Substitutions in a nanobody against a RelE toxin

The addiction module toxin RelE from Thiotrichales poses a problem of mixed chemistry. The site spans helices, a strand and a loop, where leucines and isoleucines lie among lysines, serines and threonines, so a binder has to cover hydrocarbon without leaving buried polar groups unpaired.

Target sequence: MWQTVTETPTFSKIADKFLDEVTKEELIEYIANNPTAGDIIQGTGGCRKLRWKRAGTGKSSGIRTIYYFYNEQNPIYLLLAYPKSVIDNITDETKNILKQSVSKLKGGML

Starting nanobody: QVQLVESGGGLVQAGGSLRLSCAVSGRTLGIHTVGWFRQAPGKEREFVAGISWSGGSTYVADSAKGRFTISRDNAKNSVYLQMDSLKPEDTALYYCAAATLLYDRSTGEFELEVYWGQGTQVTVSS

The predicted pose of the binder on its target:
């Protein structure tokens, strides 16, 4: 891994519920190597949403990962995950909470 | 907790229609989405359709597009799946599910939970 990736407790709890360990490791490695692959979510202060889909697991037919990447000098923060099938878009309230979280993270960045 | 009760399943000939209902009750605060899943014998549970609780936006799986319509009645706290042009491969146990997404200010974390009904059987004869 070239980029450090940090899981928040929220991400870990949800990802462990919906992804097996191998698939979770593949997702994290993909983000670490492709930090800008996710689409910017407007209204979140720069959070990105990445679709992750893999064949054959049965736990996930599609999961979304919300993460924050600022630059290569700081960890990538995995903030939230959810299955596409039960949440298509996050609410404006959730986007605002994510924006506040990003603001706190940036305050501690180099 | 959220409670979900499905109804409306049954036996129908290919090309026919059914309407499934999901009555939603209990603690509904924080419900983000309600949707339908199905599981045929020996197969994994798969998404069929979902509807946003607040905005009414709908999402339908590719296998059901053009044939199934999801809707809701807020007065009855109910979600409906209208299934038209049914095929034998639609035979499955159909589940209603609700996703809640709540922010816990004390921990600073989101809590995602998914609640399931017990299911209603749909059988499509050829």
């Amino acid at each position: 891994m070239w980029q450090t990736v940090t899981e928040t407790p929220t991400f870990s709890k949800i990802a462990d519920k919906f992804l097996d360990e191998v698939t979770k490791e593949e997702l994290i490695e993909y983000i670490a190597n492709n930090p800008t692959a996710g689409d910017i979510i407007q209204g979140t202060g720069g959070c990105r949403k990445l679709r992750w889909k893999r064949a054959g697991t049965g736990k996930s037919s599609g999961i979304r990962t919300i993460y924050y990447f600022y630059n290569e000098q700081n960890p990538i923060y995995l903030l939230l995950a959810y299955p596409k099938s039960v949440i298509d878009n996050i609410t404006d309230e959730t986007k605002n909470i994510l924006k506040q979280s990003v603001s706190k993270l940036k305050g501690g960045m180099l | 907790q959220v409670q979900l009760v499905e109804s409306g399943g049954g036996l129908v000939q290919a090309g026919g229609s059914l309407r499934l209902s999901c009555a939603v009750s209990g603690r509904t605060l924080g419900i983000h989405t309600v949707g339908w899943f199905r599981q045929a014998p020996g197969k994994e549970r798969e998404f069929v359709a979902g509807i946003s609780w607040s905005g009414g936006s709908t999402y339908v799986a590719d296998s059901a597009k053009g044939r199934f319509t999801i809707s809701r009645d807020n007065a009855k706290n109910s979600v409906y799946l209208q299934m038209d042009s049914l095929k034998p491969e639609d035979t499955a146990l159909y589940y209603c599910a609700a996703a809640t997404l709540l922010y816990d200010r004390s921990t600073g974390e989101f809590e995602l939970e998914v609640y399931w009904g017990q299911g209603t059987q749909v059988t499509v004869s050829s």

All structures and binding outcomes here were predicted by computation, and none was measured. Numbering is sequential along each chain and follows no antibody scheme. Each design was made from the best so far, the incumbent.

The first design carried E109L in CDR3. The starting nanobody could not be placed reliably on the target, so Glu109 had no assignable contacts. The substitution was predicted to be beneficial and was kept. Leu109 lay against target Pro9, suggesting that a nonpolar side chain suited this spot better than a carboxylate.

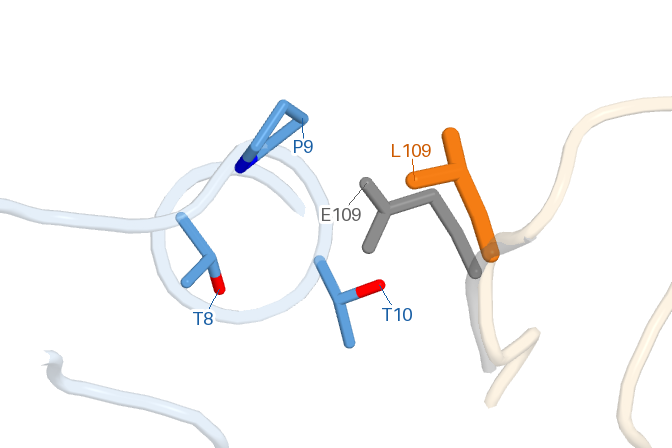
E109L near target Thr8, Pro9 and Thr10, with the old side chain gray, the new one orange and target residues blue. The close-ups each come from a single predicted structure, whose polar contacts are dashed; the text goes by what most predictions agree on, which may be fewer bonds.

L102D changed a CDR3 leucine that had no consistent target contact. Predicted binding was weaker, and Leu102 stayed. The variant had no dependable pose, which no lost contact of the leucine could explain.

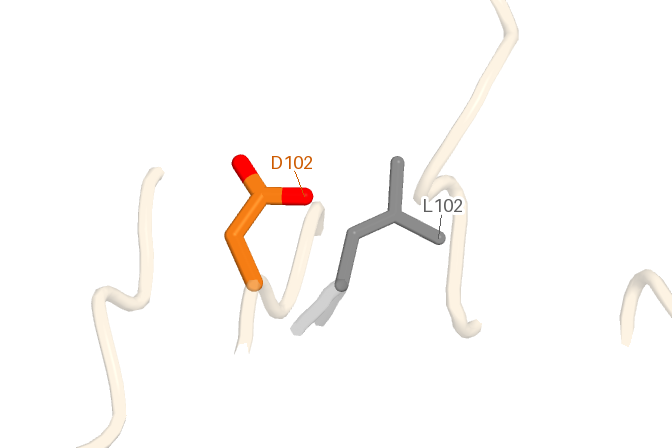
L102D, with no target residue near enough to draw.

L101T+F110I altered CDR3, where Leu101 had touched target Ile87. Binder Phe110 had packed against target Thr10, Thr94 and Ile97, with a backbone hydrogen bond to Thr10. This design was predicted to bind far better and became the incumbent. In a shifted pose, binder Thr101 hydrogen-bonded to target Thr94, while Ile110 nestled against target Leu80, Ile97 and Leu98, its backbone bonding to Thr10 and Ser101. Binder His32 gained hydrogen bonds to the target's Thr94 and Asn89 backbone, and Leu109 left target Pro9. An added hydroxyl and a more compact hydrophobe plausibly allowed a better fit, but neither could be credited alone.

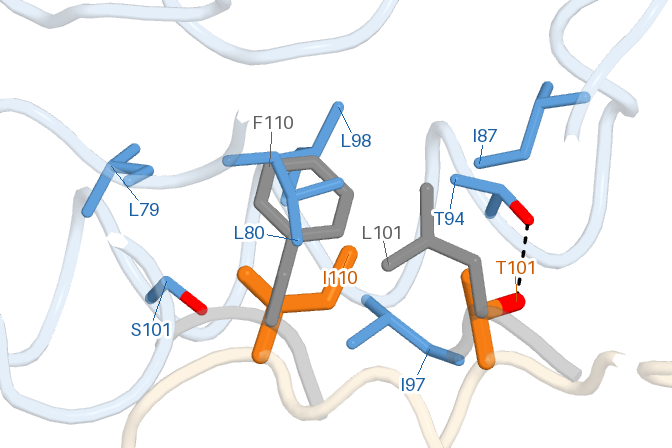
L101T+F110I, with the old binder laid onto the new pose, near target Leu80, Ile87, Thr94, Ile97 and Leu98.

H32N replaced that CDR1 histidine, which also packed against target Ile87 and Thr91. It was predicted to be strongly deleterious and was dropped. No reliable pose remained, perhaps because an amide could not supply the ring's combination of packing and hydrogen bonding.

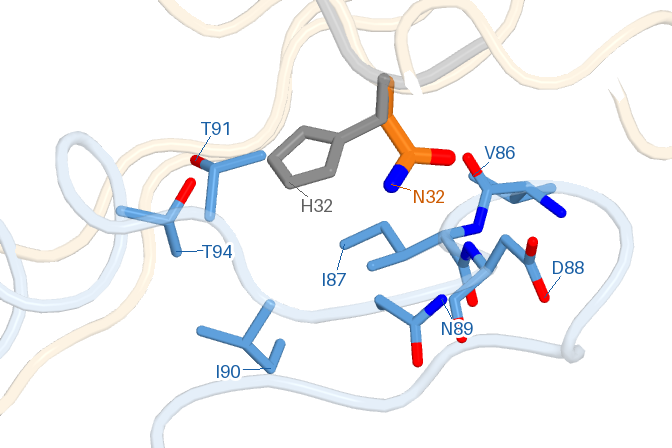
H32N, laid onto the incumbent's pose, near target Ile87, Asn89, Thr91 and Thr94.

A99Y enlarged a CDR3 alanine that only grazed target Val86. The change was predicted to be neutral, so Ala99 remained. Tyr99 packed against Val86, and binder Thr33 reached target Ser85, but the extra contact apparently brought no net gain.

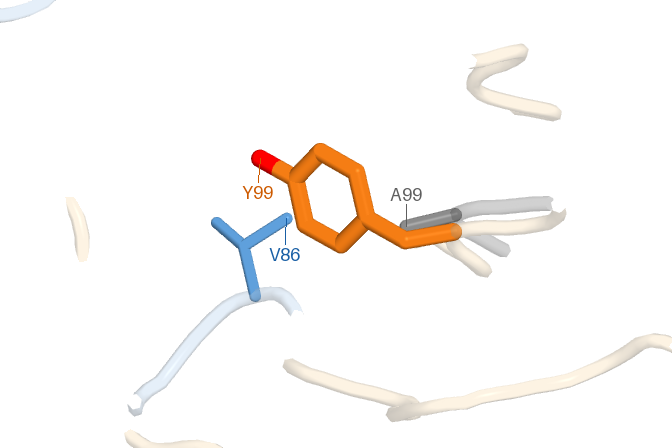
A99Y beside target Val86.

In L29K+L112I, the CDR1 leucine had rested on target Glu93, and the CDR3 leucine on target Ile14 and Val86. Predicted binding was far weaker, and the incumbent stood. The variant could not be placed with confidence, and this design alone could not apportion the blame.

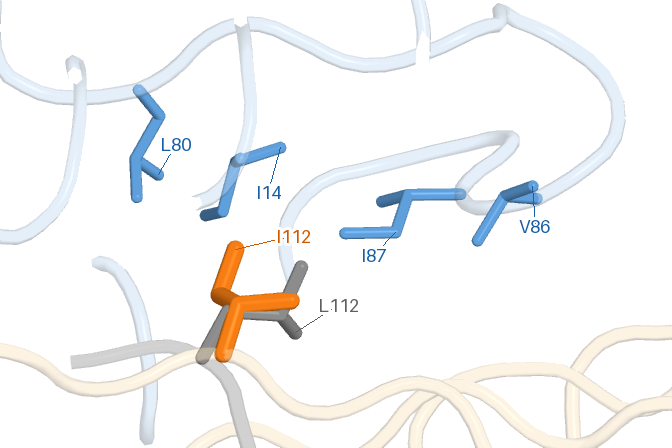
L112I among target Ile14, Leu80, Val86 and Ile87.

L29K was then made alone, again replacing the leucine beside target Glu93. Predicted binding was about the same, and it was not adopted. Lys29 only brushed Glu93 despite their opposite charges. This implicated L112I in the preceding loss, possibly because branching nearer the backbone fitted poorly there.

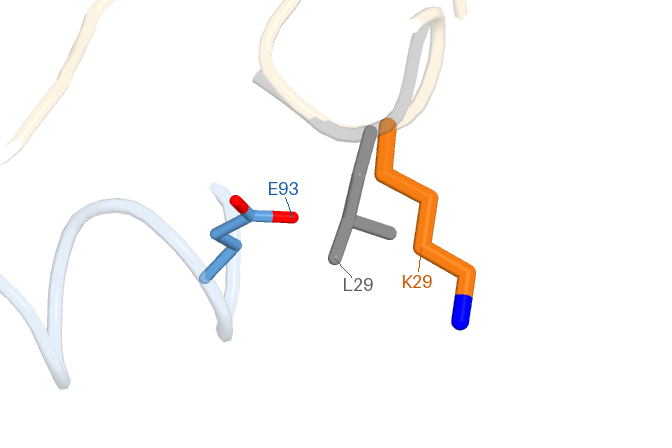
L29K beside target Glu93.

G108Y put a ring on a CDR3 glycine that skimmed target Gln100, Ser101 and Lys104. The design was predicted to bind worse and was set aside. Tyr108 did pack against target Lys104 and bond through its backbone to Ser101, so the cost may have lain in losing glycine's conformational freedom.

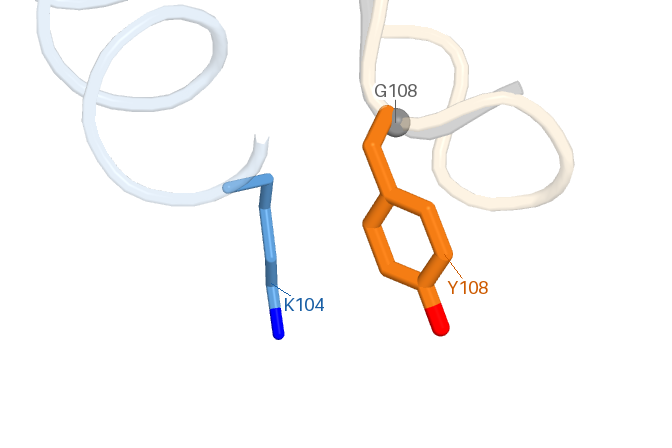
G108Y beside target Lys104.

L29S+T107S changed the leucine on target Glu93 and a CDR3 threonine whose backbone bonded to target Lys104. The pair was predicted to be deleterious, and neither was kept. Each serine made only glancing contact with the former partner, and binder Glu111 lost its packing on target Thr10. Threonine's branch may have steadied the loop, though neither substitution was tested alone.

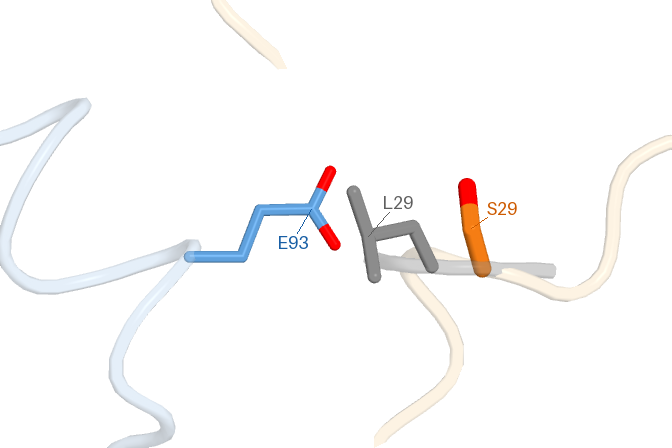
L29S beside target Glu93.

L109E+I110F restored two starting residues. Binder Leu109 had by now settled against target Thr8, Ser101 and Leu105, and Ile110 against target Leu80, Ile97 and Leu98. The design was predicted to bind far worse and was discarded. It had no trustworthy pose, suggesting that at least one of these aliphatic side chains anchored CDR3.

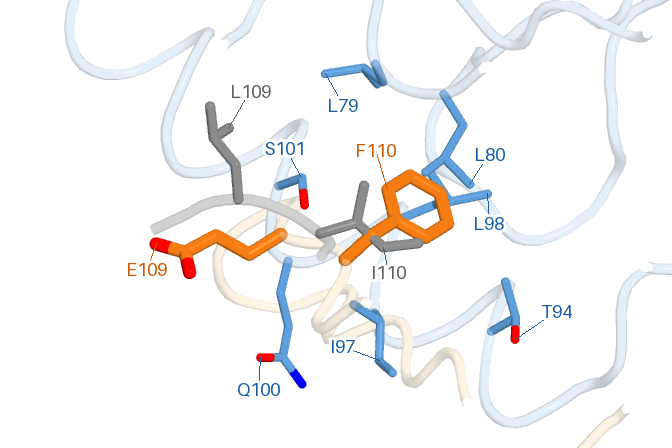
L109E+I110F, laid onto the incumbent's pose, near target Leu79, Leu80, Ile97, Leu98 and Ser101.

I110L exchanged the isoleucine on target Leu80, Ile97 and Leu98 for its isomer. Predicted binding was much weaker, so Ile110 stayed. No convincing pose was found. Since size and hydrophobicity hardly changed, this patch probably selected for shape.

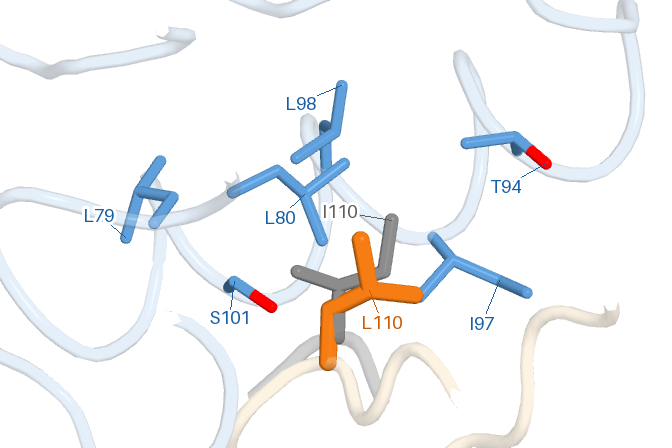
I110L near target Leu80, Ile97 and Leu98.

L109E alone replaced the leucine touching target Thr8, Ser101 and Leu105. It was predicted to be strongly deleterious and was rejected. The binder's placement again became uncertain, consistent with the first design and with the cost of stripping water from a carboxylate at a packed position.

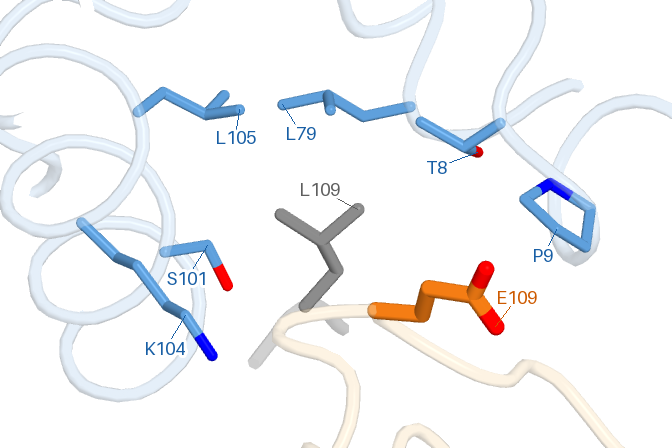
L109E near target Thr8, Pro9, Ser101 and Leu105.

L29N put an amide in place of the CDR1 leucine on target Glu93. Predicted binding was stronger, and this design became the incumbent. Asn29 had no persistent target contact. Elsewhere, binder His32 traded its hydrogen bond to target Thr94 for one to the Thr91 backbone, framework Phe37 and Phe47 met target Ser85, and binder Thr33 released target Val86. The benefit was probably indirect, perhaps through CDR1 conformation. Polarity alone seemed insufficient, since lysine had been neutral.

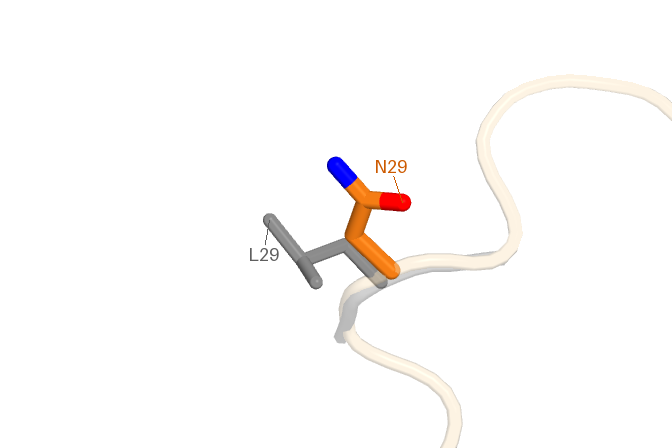
L29N, with the old binder laid onto the new pose and no target residue near enough to draw.

A99Y was tried on this incumbent, in which Ala99 packed against target Ile87. This time it was predicted to be deleterious, and alanine was retained. Tyr99 touched target Val86 and Ile87, but binder Tyr59 lost its hold on the target's Ser85 backbone and Asp88. The ring seemed to gain contacts at its neighbors' expense, and it helped in neither background.

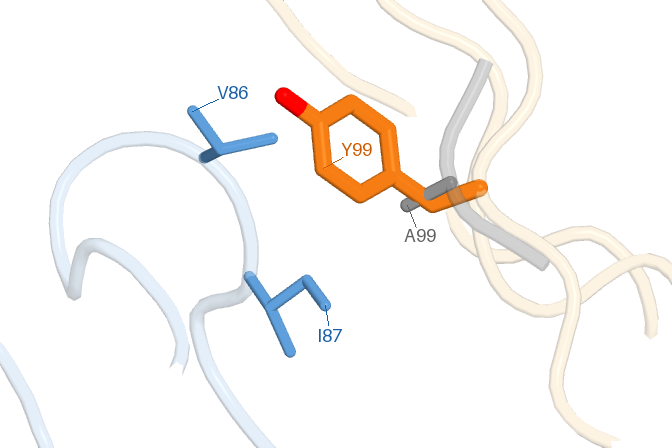
A99Y beside target Val86 and Ile87.

H32N was also repeated, with His32 now packed against target Ile87, Ile90 and Thr91 and bonded to the Asn89 and Thr91 backbone. The design was predicted to bind far worse and was not kept. Asn32 still touched target Ile87 and Thr91 and bonded to Thr94, but lacked the backbone bonds and the Ile90 contact. Histidine's ring probably spanned this target loop better.

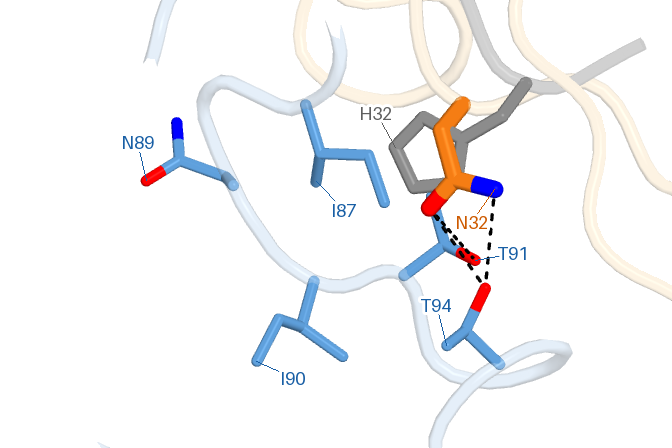
H32N near target Ile87, Asn89, Ile90, Thr91 and Thr94.

L102D returned to a leucine that now lightly touched target Ile97. Predicted binding was again weaker, and leucine stayed. Asp102 made similarly faint contact, while binder Tyr59 lost its bond to the target's Ser85 backbone. Local contacts explained little, although aspartate may have disturbed CDR3 in both backgrounds.

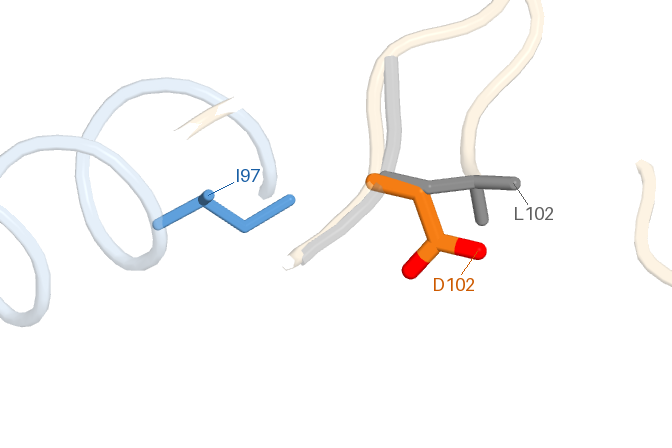
L102D beside target Ile97.

G108Y was revisited with the glycine still at the fringe of target Gln100, Ser101 and Lys104. It was predicted to be strongly deleterious, leaving the incumbent in place. Tyr108 made the same contacts as before, and binder Arg27 gained a salt bridge to target Glu93, but His32 lost target Ile90 and its bond to the Thr91 backbone. Replacing glycine may have strained CDR3 and shifted the wider interface.

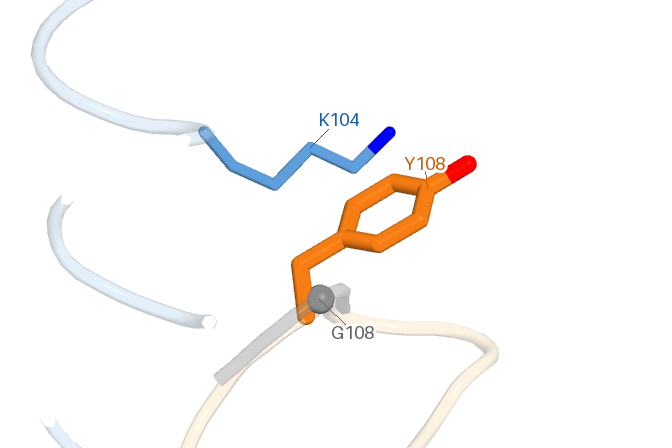
G108Y next to target Lys104.

The best design overall carried L29N+L101T+E109L+F110I. It was predicted to bind far better than the start, with a confidently modelled interface.

Final nanobody: QVQLVESGGGLVQAGGSLRLSCAVSGRTNGIHTVGWFRQAPGKEREFVAGISWSGGSTYVADSAKGRFTISRDNAKNSVYLQMDSLKPEDTALYYCAAATTLYDRSTGLIELEVYWGQGTQVTVSS

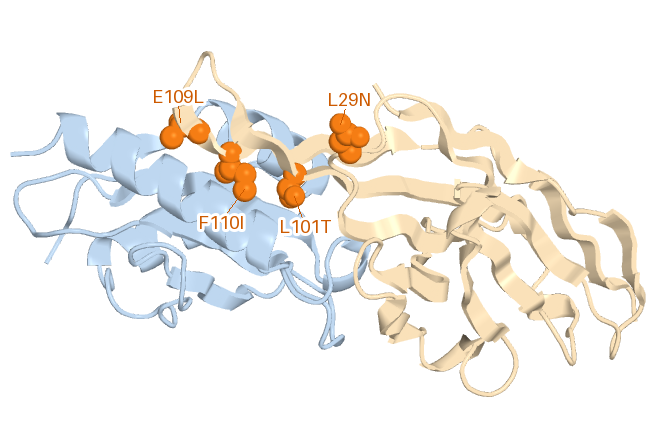
The final complex, with the target pale blue, the binder pale orange and side chains that differ from the start as orange spheres.

The predictions favored aliphatic CDR3 side chains of particular shape: Leu109 against target Thr8, Ser101 and Leu105, Ile110 against target Leu80, Ile97 and Leu98, and Leu112 against target Ile14, Leu80 and Tyr82. They also favored His32 along the target loop from Ile87 to Thr91, and asparagine at binder position 29, outside the contact surface. Binder Thr101 offered a hydroxyl to target Thr94, though its contribution was never isolated.

Several supporting contacts went untested. Binder Phe37, Phe47 and Tyr59 gathered around target Ser85, Tyr103 lay on target Ile97 and Gln100, Glu113 formed a salt bridge with target Lys13, and Val114 touched target Phe18.

In the binder, the predictions disfavored glutamate at 109, aspartate at 102, asparagine at 32, leucine at 110 and probably isoleucine at 112. They favored keeping Ala99 and Gly108 small, since tyrosine at either position added contacts without strengthening predicted binding.